# Mutational analysis of a minibinder against Rhizobium FliT

The target is the flagellar protein FliT from Rhizobium, and the sequence used may represent a single domain. The binding site is mostly helical and runs from about Tyr40 to Glu91. It presents nonpolar and aromatic side chains, such as Ile51, Met54, Ile73, Tyr76 and Ile80, among charged ones, such as Asp67, Arg69 and Asp79.

Target sequence: MPAVDNITLFERLSAAQRLVWVDSLAAAVADIIDDMGEEYDDDIVRTLLDIKRMLQVMREDLAMIDDPRNRAIIGYVQDIIRAMRTCVGREIVGPAFH

The starting design is a 93-residue minibinder that meets this site mainly through its second and third helices.

Starting sequence: MTPEERLEEIRAVRRMKKAARAGVPLSPAARAYLQLPAKRPEFEAAFADEELTPEQQAAFEFIRESSDRILKQMREKGERDLDEREREFYARQ

Computed backbone of the complex, before any changes:
Amino acid sequence: MPAVDNITLFERLSAAQRLVWVDSLAAAVADIIDDMGEEYDDDIVRTLLDIKRMLQVMREDLAMIDDPRNRAIIGYVQDIIRAMRTCVGREIVGPAFH
Amino acid sequence: MTPEERLEEIRAVRRMKKAARAGVPLSPAARAYLQLPAKRPEFEAAFADEELTPEQQAAFEFIRESSDRILKQMREKGERDLDEREREFYARQ
């Protein structure tokens, strides 16, 4: 997800565009779950599924209502997604290849 | 979050940063972990107003708890990975 720090841009979008944005966050969470190896405990997978469900249930409230708390939720979910993409990414090639 | 858990976060961040400065490669979990602890206070500040509706309070508590579970697993995985990487790194010195 290339635009990981876009909360200011989110405020400028139409409600329809914000709805697409929220749906894209849910899709990004689903992609992370699909990319997770068995090295992560089922509890983290279940937590990510719960976050995805929350985004799906609250999609209209998050998109239609311009509220500082909704913006904070979206921003922090994006931060979680960014960290999780790092977490499930491939190991960085470096000194471990001596 | 308990004071003990907060202390564990501080210690883990300090340890991971120290290892990185020494040249030990951090695992993906450790790198991910370093991205989130500073963000949690910013998130919580948006909800400092005690006049939240029940729905707003429930959403805040859900995300806070979810974040705590994710952070705990990243920390634990990151530290286990670091134990292994430090052993490998210093065995080659």
């Amino acid at each position: 997800m290339p635009a990981v720090d876009n909360i200011t841009l989110f405020e400028r979008l139409s409600a329809a565009q914000r709805l697409v944005w929220v749906d894209s966050l849910a899709a990004a969470v689903a992609d992370i779950i699909d990319d997770m190896g068995e090295e992560y405990d089922d509890d983290i997978v279940r937590t990510l599924l719960d976050i995805k469900r929350m985004l799906q249930v609250m999609r209209e409230d998050l998109a239609m209502i311009d509220d500082p708390r909704n913006r904070a939720i979206i921003g922090y979910v994006q931060d979680i997604i960014r960290a999780m993409r790092t977490c499930v990414g491939r190991e960085i090639v470096g000194p471990a290849f001596h | 979050m308990t004071p003990e858990e907060r202390l564990e976060e501080i210690r883990a961040v300090r340890r991971m940063k120290k290892a990185a400065r020494a040249g030990v490669p951090l695992s993906p979990a450790a790198r991910a972990y370093l991205q989130l602890p500073a963000k949690r206070p910013e998130f919580e500040a948006a909800f400092a107003d005690e006049e939240l509706t029940p729905e707003q309070q429930a959403a805040f508590e859900f995300i806070r708890e979810s974040s705590d579970r994710i952070l705990k697993q990243m920390r634990e995985k990151g530290e286990r990975d670091l134990d292994e990487r430090e052993r490998e790194f210093y065995a080659r010195q």

All structures and binding outcomes here come from computation, and none is measured. Every mutation is in the binder, and each variant is built on, and compared with, the best design so far.

## L36D

Leu36, in the binder's second helix, rests against target Asp79, Ile80 and Ala83. With aspartate in its place, predicted affinity decreases sharply, and no reliable binding mode is found. The mutation probably costs a hydrophobic contact while bringing a negative charge close to the target's Asp79.

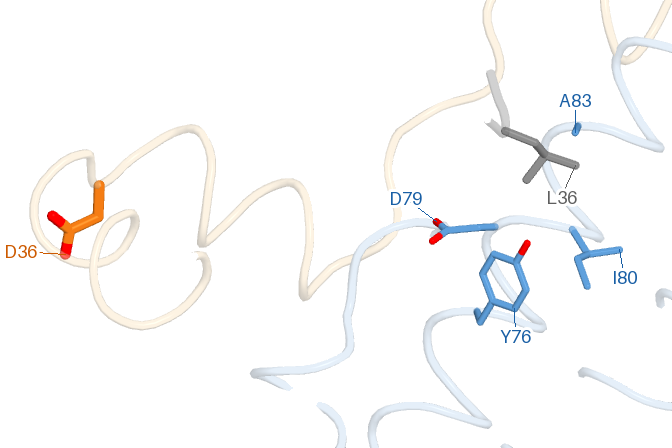
L36D is overlaid on the earlier design's pose near target Tyr76, Asp79, Ile80 and Ala83, with the old side chain gray, the new one orange and target residues blue. Only one of the repeated predictions is pictured each time, with dashes for its possible hydrogen bonds; a bond that most other predictions lack is treated as absent in the text.

## F47M

Binder Phe47, also in the second helix, contacts target Arg69 and Ile73. Computed binding is essentially unchanged by methionine. Met47 makes no consistent target contact, but binder Asp49 gains a salt bridge to target Arg69, which may offset the loss. The mutation is not kept.

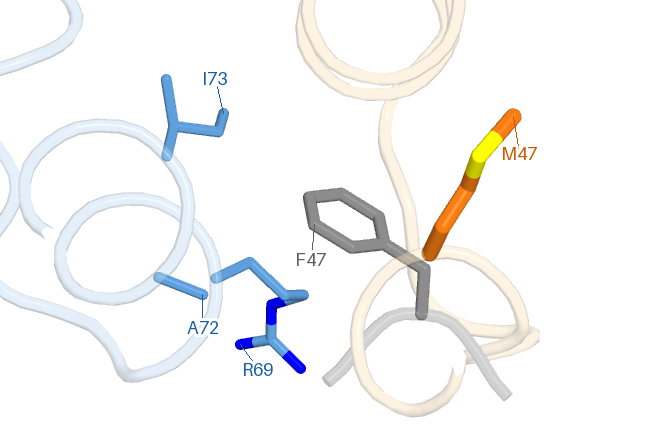
F47M is shown with target Arg69, Ala72 and Ile73.

## Q35A + A46Y

Binder Gln35 lies against target Ala83 and hydrogen-bonds to its backbone and to Thr86, whereas binder Ala46 only grazes target Arg69 and Ala72. The predicted effect of the pair is strongly negative, leaving no dependable model of the complex. Alanine cannot make the glutamine's hydrogen bonds, and tyrosine may crowd the interface, but these effects cannot be separated.

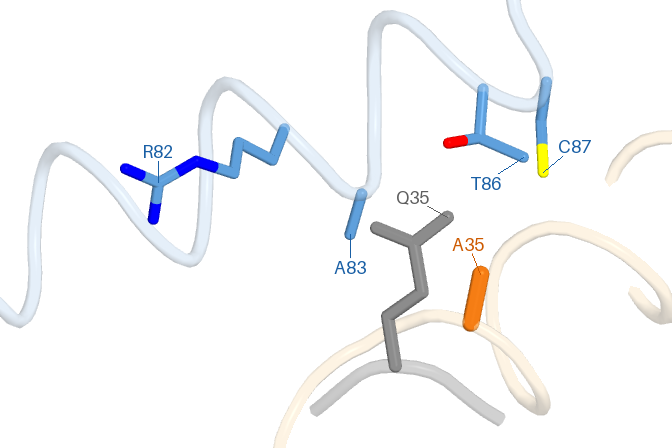
Q35A is shown with target Arg82, Ala83, Thr86 and Cys87.

## G23D + R92Y

Neither Gly23, in a binder loop, nor Arg92, in its third helix, touches the target consistently. Computed binding goes down steeply when both are replaced, and the binder's placement becomes uncertain. Contacts do not explain this; one possibility is that the loop needs glycine's backbone freedom.

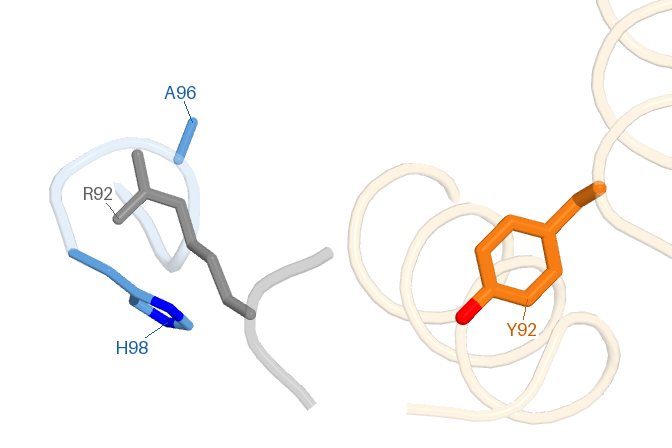
R92Y is overlaid on the earlier design's pose near target Ala96 and His98.

## P28R

Pro28, in the binder's second helix, touches target Cys87. Predicted affinity increases with arginine. Arg28 retains that contact and extends to target Gly89, while binder Asp49 forms a salt bridge with target Arg69. The longer reach may help, as may removing proline's backbone constraint. P28R is carried forward.

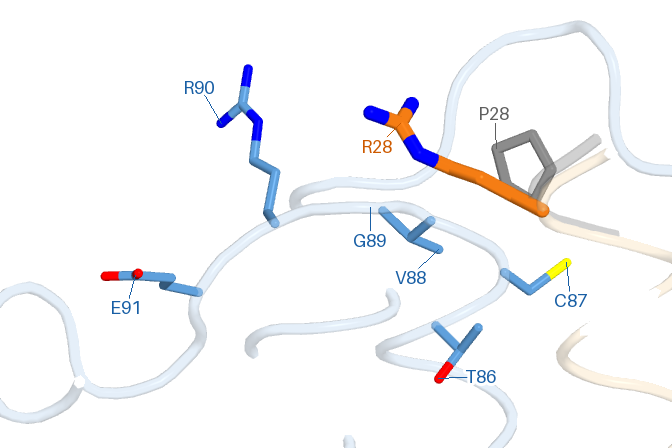
P28R is shown with the target stretch from Thr86 to Glu91.

## A32G + L52S

Binder Ala32 sits against target Ala83, Thr86 and Cys87, and the binder's loop residue Leu52 contacts target Arg69. Together the mutations have a positive predicted effect, and both are kept.

Gly32 only brushes its former partners, and Ser52 still meets target Arg69. Elsewhere, binder Gln56 gains a hydrogen bond to target Asn70, and binder Ile63 gains contact with target Ile51 and Val77. Smaller side chains may let the binder settle differently, although neither mutation can be credited alone.

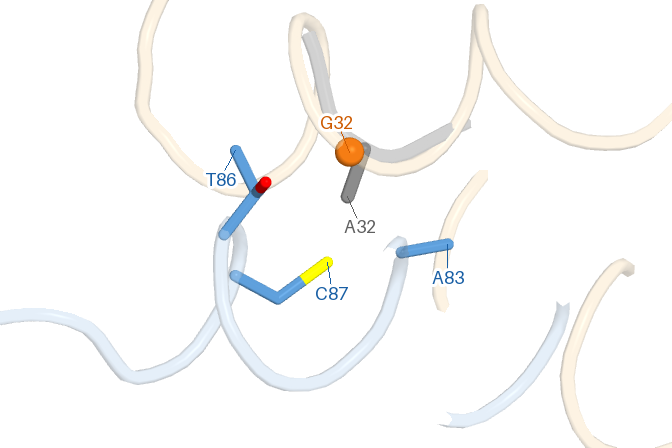
A32G is shown with target Ala83, Thr86 and Cys87.

## Q35E

This variant puts a carboxylate in place of the amide of binder Gln35, which hydrogen-bonds to target Thr86 and the Ala83 backbone. Computed binding goes down. Glu35 keeps the bond to Thr86 but loses the one to Ala83. A likely reason is that glutamate, although similar in size, cannot donate a hydrogen bond to a backbone carbonyl.

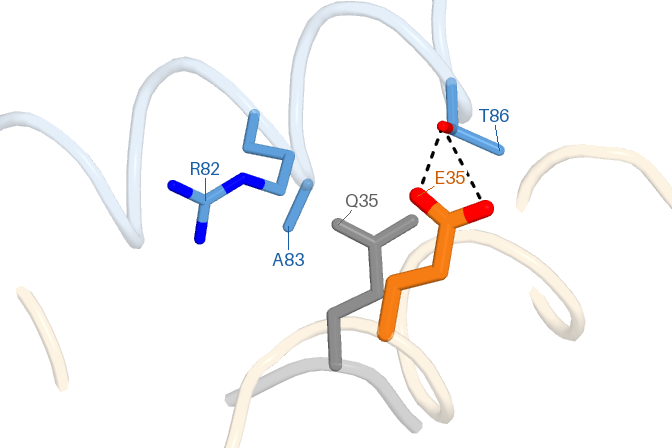
Q35E is shown with target Arg82, Ala83 and Thr86.

## E55Q

Glu55, in the binder's third helix, makes only glancing contact with target Met58. Glutamine leaves predicted affinity about the same. Gln55 lies against target Met58 and hydrogen-bonds to Asp61, while binder Ile63 loses touch with target Ile51. The added contacts bring no net benefit, and Glu55 stays.

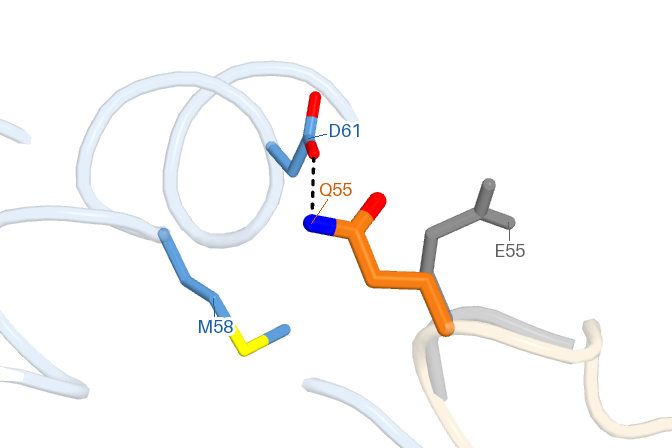
E55Q is shown with target Met58 and Asp61.

## R28S + F47N

In the best design so far, binder Arg28 lies along target Cys87, Gly89, Arg90 and Glu91, with a hydrogen bond to the Gly89 backbone and a salt bridge to Glu91. Binder Phe47 contacts target Arg69 and Ile73. Replacing both decreases predicted affinity greatly.

Ser28 reaches only target Cys87, bonding to its backbone, and Asn47 scarcely meets target Arg69. Binder Lys39 also loses target Tyr76 and Asp79. Shortening both side chains may loosen the second helix, but the share of each is unknown.

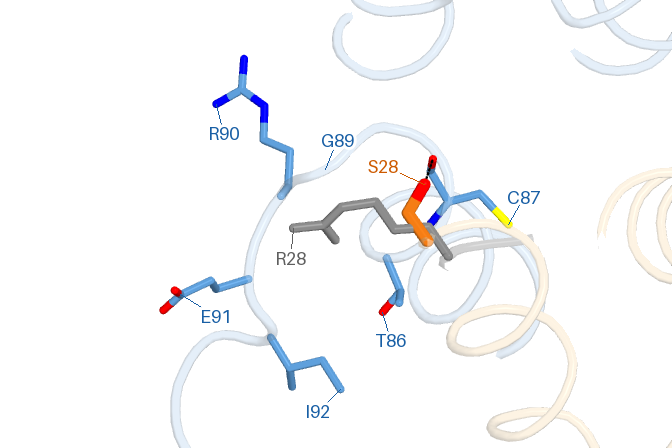
R28S is shown with target Thr86, Cys87, Gly89, Arg90, Glu91 and Ile92.

## R28P

Here the starting proline replaces binder Arg28, which spans target Cys87 and Gly89 to Glu91. The predicted effect is negative. Pro28 touches only Cys87, giving up the hydrogen bond and salt bridge, and binder Lys39 loses target Tyr76. This agrees with P28R, without distinguishing the value of arginine's contacts from a cost of proline's rigidity.

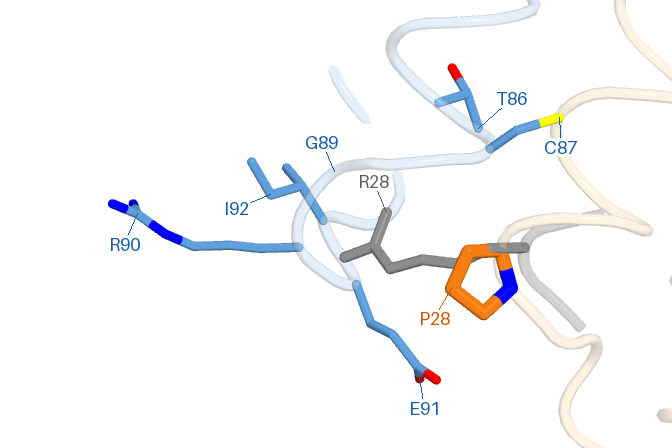
R28P is shown with target Thr86, Cys87, Gly89, Arg90, Glu91 and Ile92.

## L36K + F47I + Q56R

Binder Leu36 contacts target Asp79, Ile80 and Ala83, and binder Phe47 meets target Arg69 and Ile73. Binder Gln56 touches target Arg69 and hydrogen-bonds to Asp67 and Asn70. With all three mutated, computed binding goes far down.

Arg56 forms salt bridges to target Asp61 and Asp67, but neither Lys36 nor Ile47 stays in contact with the target, and binder Gln35 loses its bond to target Thr86. The new charge pairs apparently cannot compensate. Losing Leu36 is a plausible contributor, given L36D, but it is not isolated here.

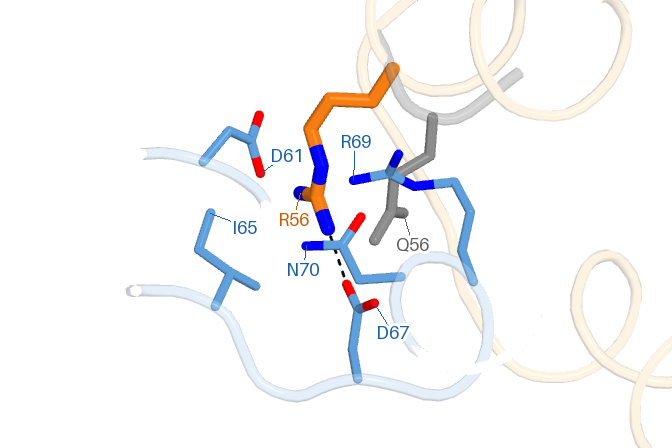
Q56R is shown with target Asp61, Ile65, Asp67, Arg69 and Asn70.

## S52A

Binder Ser52 lies beside target Arg69. The predicted effect of alanine is neutral. Ala52 makes the same contact, suggesting that the hydroxyl contributes little. Serine is retained.

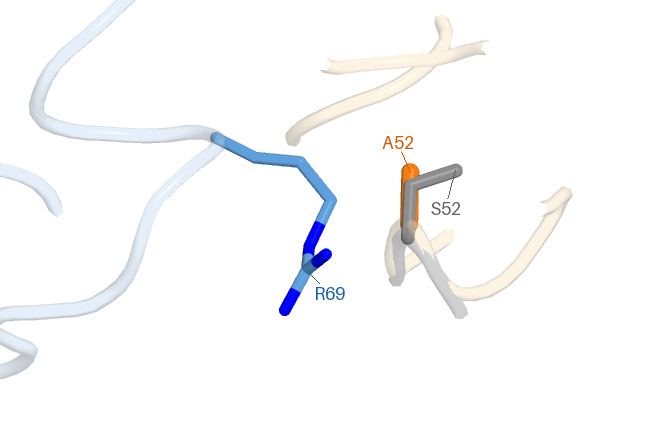
S52A is shown with target Arg69.

## M74N

Met74, in the binder's third helix, nestles against target Ala83, Met84 and Cys87. Asparagine brings a large decrease in predicted affinity, and the complex can no longer be modelled with confidence. A short polar amide is probably a poor substitute for a flexible, hydrophobic side chain on this nonpolar patch.

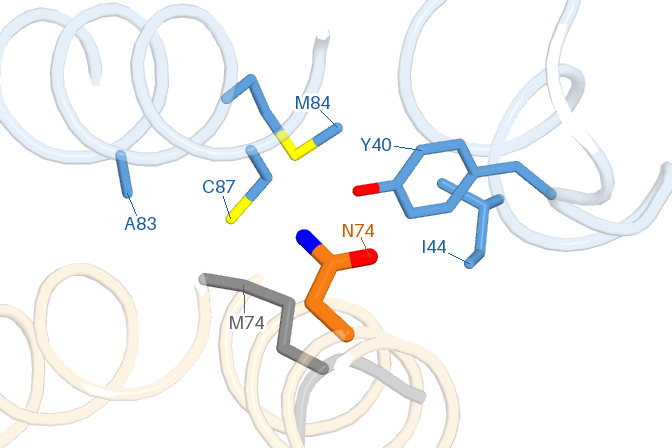
M74N is shown with target Tyr40, Ile44, Ala83, Met84 and Cys87.

## E51T

Glu51, in a binder loop, forms a salt bridge with target Arg69. Computed binding holds about level with threonine. Thr51 hydrogen-bonds to the same arginine, so a charge here seems unnecessary. The mutation is not carried forward.

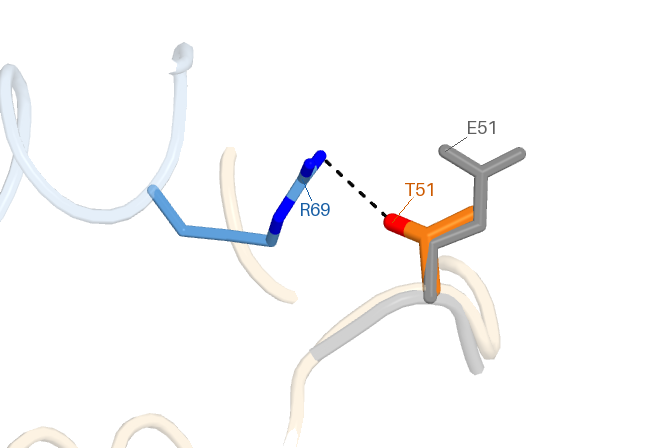
E51T is shown with target Arg69.

## Q35N

Asparagine keeps the amide of binder Gln35, the partner of target Ala83 and Thr86, on a chain one methylene shorter. Predicted affinity decreases. Asn35 makes neither hydrogen bond and only skims target Thr86. Taken with Q35E, this suggests that the position needs both glutamine's reach and its ability to donate a hydrogen bond.

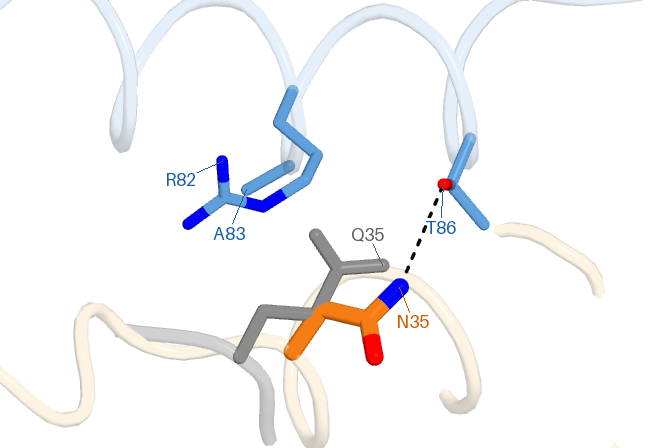
Q35N is shown with target Arg82, Ala83 and Thr86.

## F43D

Phe43, in the binder's second helix, covers target Ala72, Ile73 and Tyr76. The predicted effect of aspartate is large and negative. Binder Asp43 still touches target Ala72 and Tyr76 but not Ile73, and binder Leu36 loses target Ile80. A small charged group likely cannot replace the ring on this hydrophobic surface, and shielding it from water would be costly.

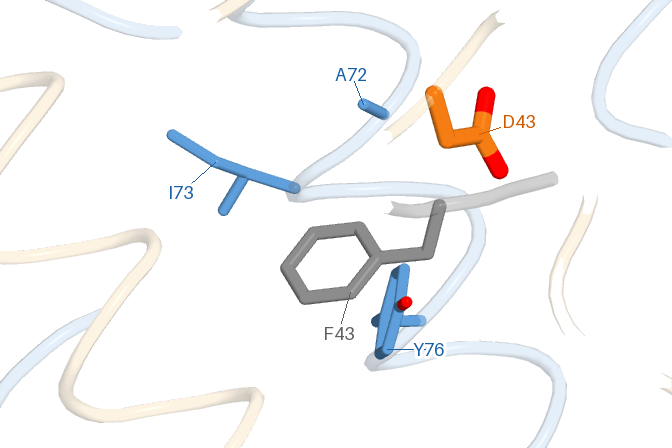
F43D is shown with target Ala72, Ile73 and Tyr76.

## E51D

This mutation shortens binder Glu51, which pairs with target Arg69, while keeping its charge. Predicted affinity shows no clear change. Asp51 hardly reaches the arginine, so this salt bridge again appears dispensable. Glu51 stays.

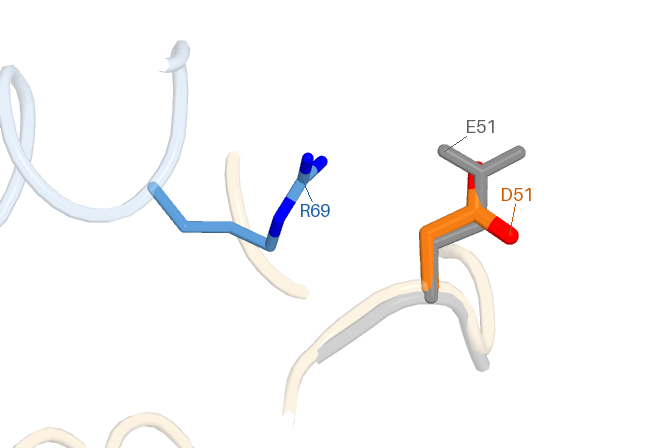
E51D is shown with target Arg69.

## R28G + I63L + Q73M

Binder Arg28 contacts target Cys87 and Gly89 to Glu91. In the binder's third helix, Ile63 touches target Ile51, Met54, Tyr76 and Val77, while Gln73 meets target Ile44 and hydrogen-bonds to target Asp43. Computed binding goes up for the combination, and all three mutations are carried forward.

Gly28 only grazes target Thr86 and Cys87, and Leu63 contacts target Met54, Ile73 and Val77. Binder Met73 lies among target Tyr40, Ile44, Met84 and Cys87. Better hydrophobic packing along the third helix may account for the gain, though no mutation is isolated. Arginine's contacts at binder position 28 are evidently not essential in this setting.

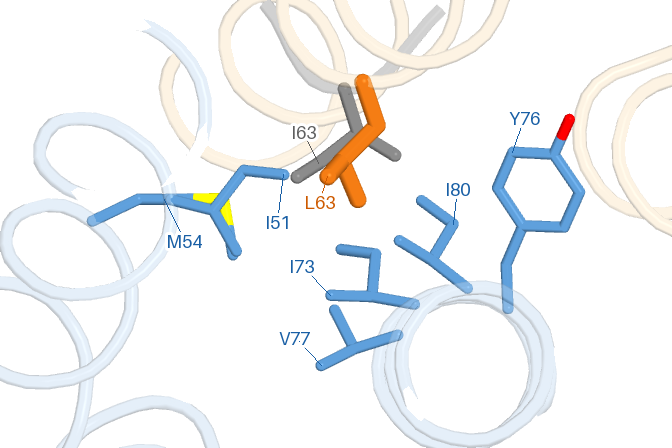
I63L is shown with target Ile51, Met54, Ile73, Tyr76, Val77 and Ile80.

## Q35V + F62V + S67K

Binder Gln35 bonds to target Ala83 and Thr86, binder Phe62 rests on target Asp50, Ile51 and Met54, and binder Ser67 hydrogen-bonds to target Tyr76. Predicted affinity decreases substantially when all three change.

The binder shifts on the target, leaving Val35 in faint contact with target Met64 and Asp66. Val62 loses target Met54, and Lys67 touches target Tyr76 without the hydrogen bond. Losing these interactions together probably dislodges the original arrangement, with no single cause established.

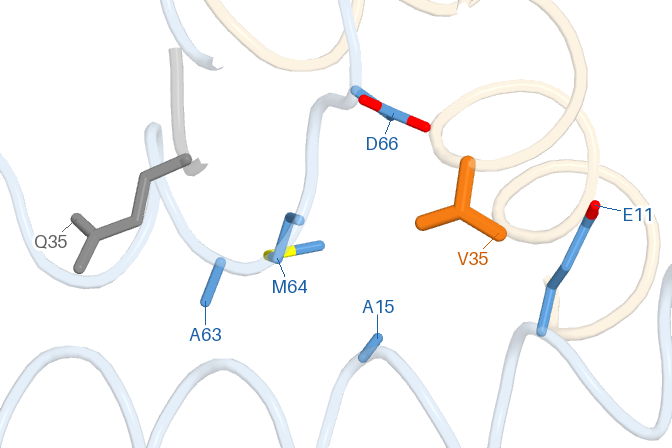
Q35V is shown with the old binder overlaid on the new pose, near target Glu11, Ala15, Ala63, Met64 and Asp66.

## Final design

The best design overall is the R28G + I63L + Q73M variant, which differs from the start by P28G + A32G + L52S + I63L + Q73M. Its predicted affinity is much higher than the starting design's, and its interface is modelled with confidence.

Final sequence: MTPEERLEEIRAVRRMKKAARAGVPLSGAARGYLQLPAKRPEFEAAFADEESTPEQQAAFEFLRESSDRILKMMREKGERDLDEREREFYARQ

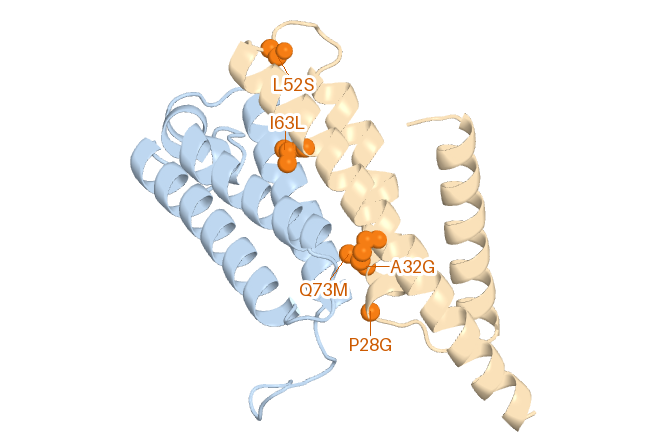
The whole final complex is shown with the target pale blue, the binder pale orange and side chains that differ from the start as orange spheres.

## What the predictions favor

The predictions favor hydrophobic coverage of FliT's helices. The clearest cases are binder Leu36 against target Ile80 and Ala83, binder Phe43 over target Ala72, Ile73 and Tyr76, and binder Met74 beside target Ala83 and Cys87. A short charged or polar replacement at any of these sharply decreases predicted affinity. Binder Leu63 and Met73 extend the nonpolar surface, though their support comes from a combined variant.

Among polar residues, glutamine is favored at binder position 35, where it reaches target Thr86 and the Ala83 backbone; glutamate and asparagine are best avoided. Binder Gln56, Phe62 and Ser67 also hold contacts in the final model, but none is tested alone.

At binder position 28, arginine is preferred to proline, and glycine is compatible with the best design, as are Gly32 and Ser52. Binder positions 51, 52 and 55 tolerate the single mutations tried, and position 47 accepts methionine. Added salt bridges or hydrogen bonds do not reliably increase predicted affinity, and positions away from the interface are not necessarily free to change, as G23D + R92Y shows.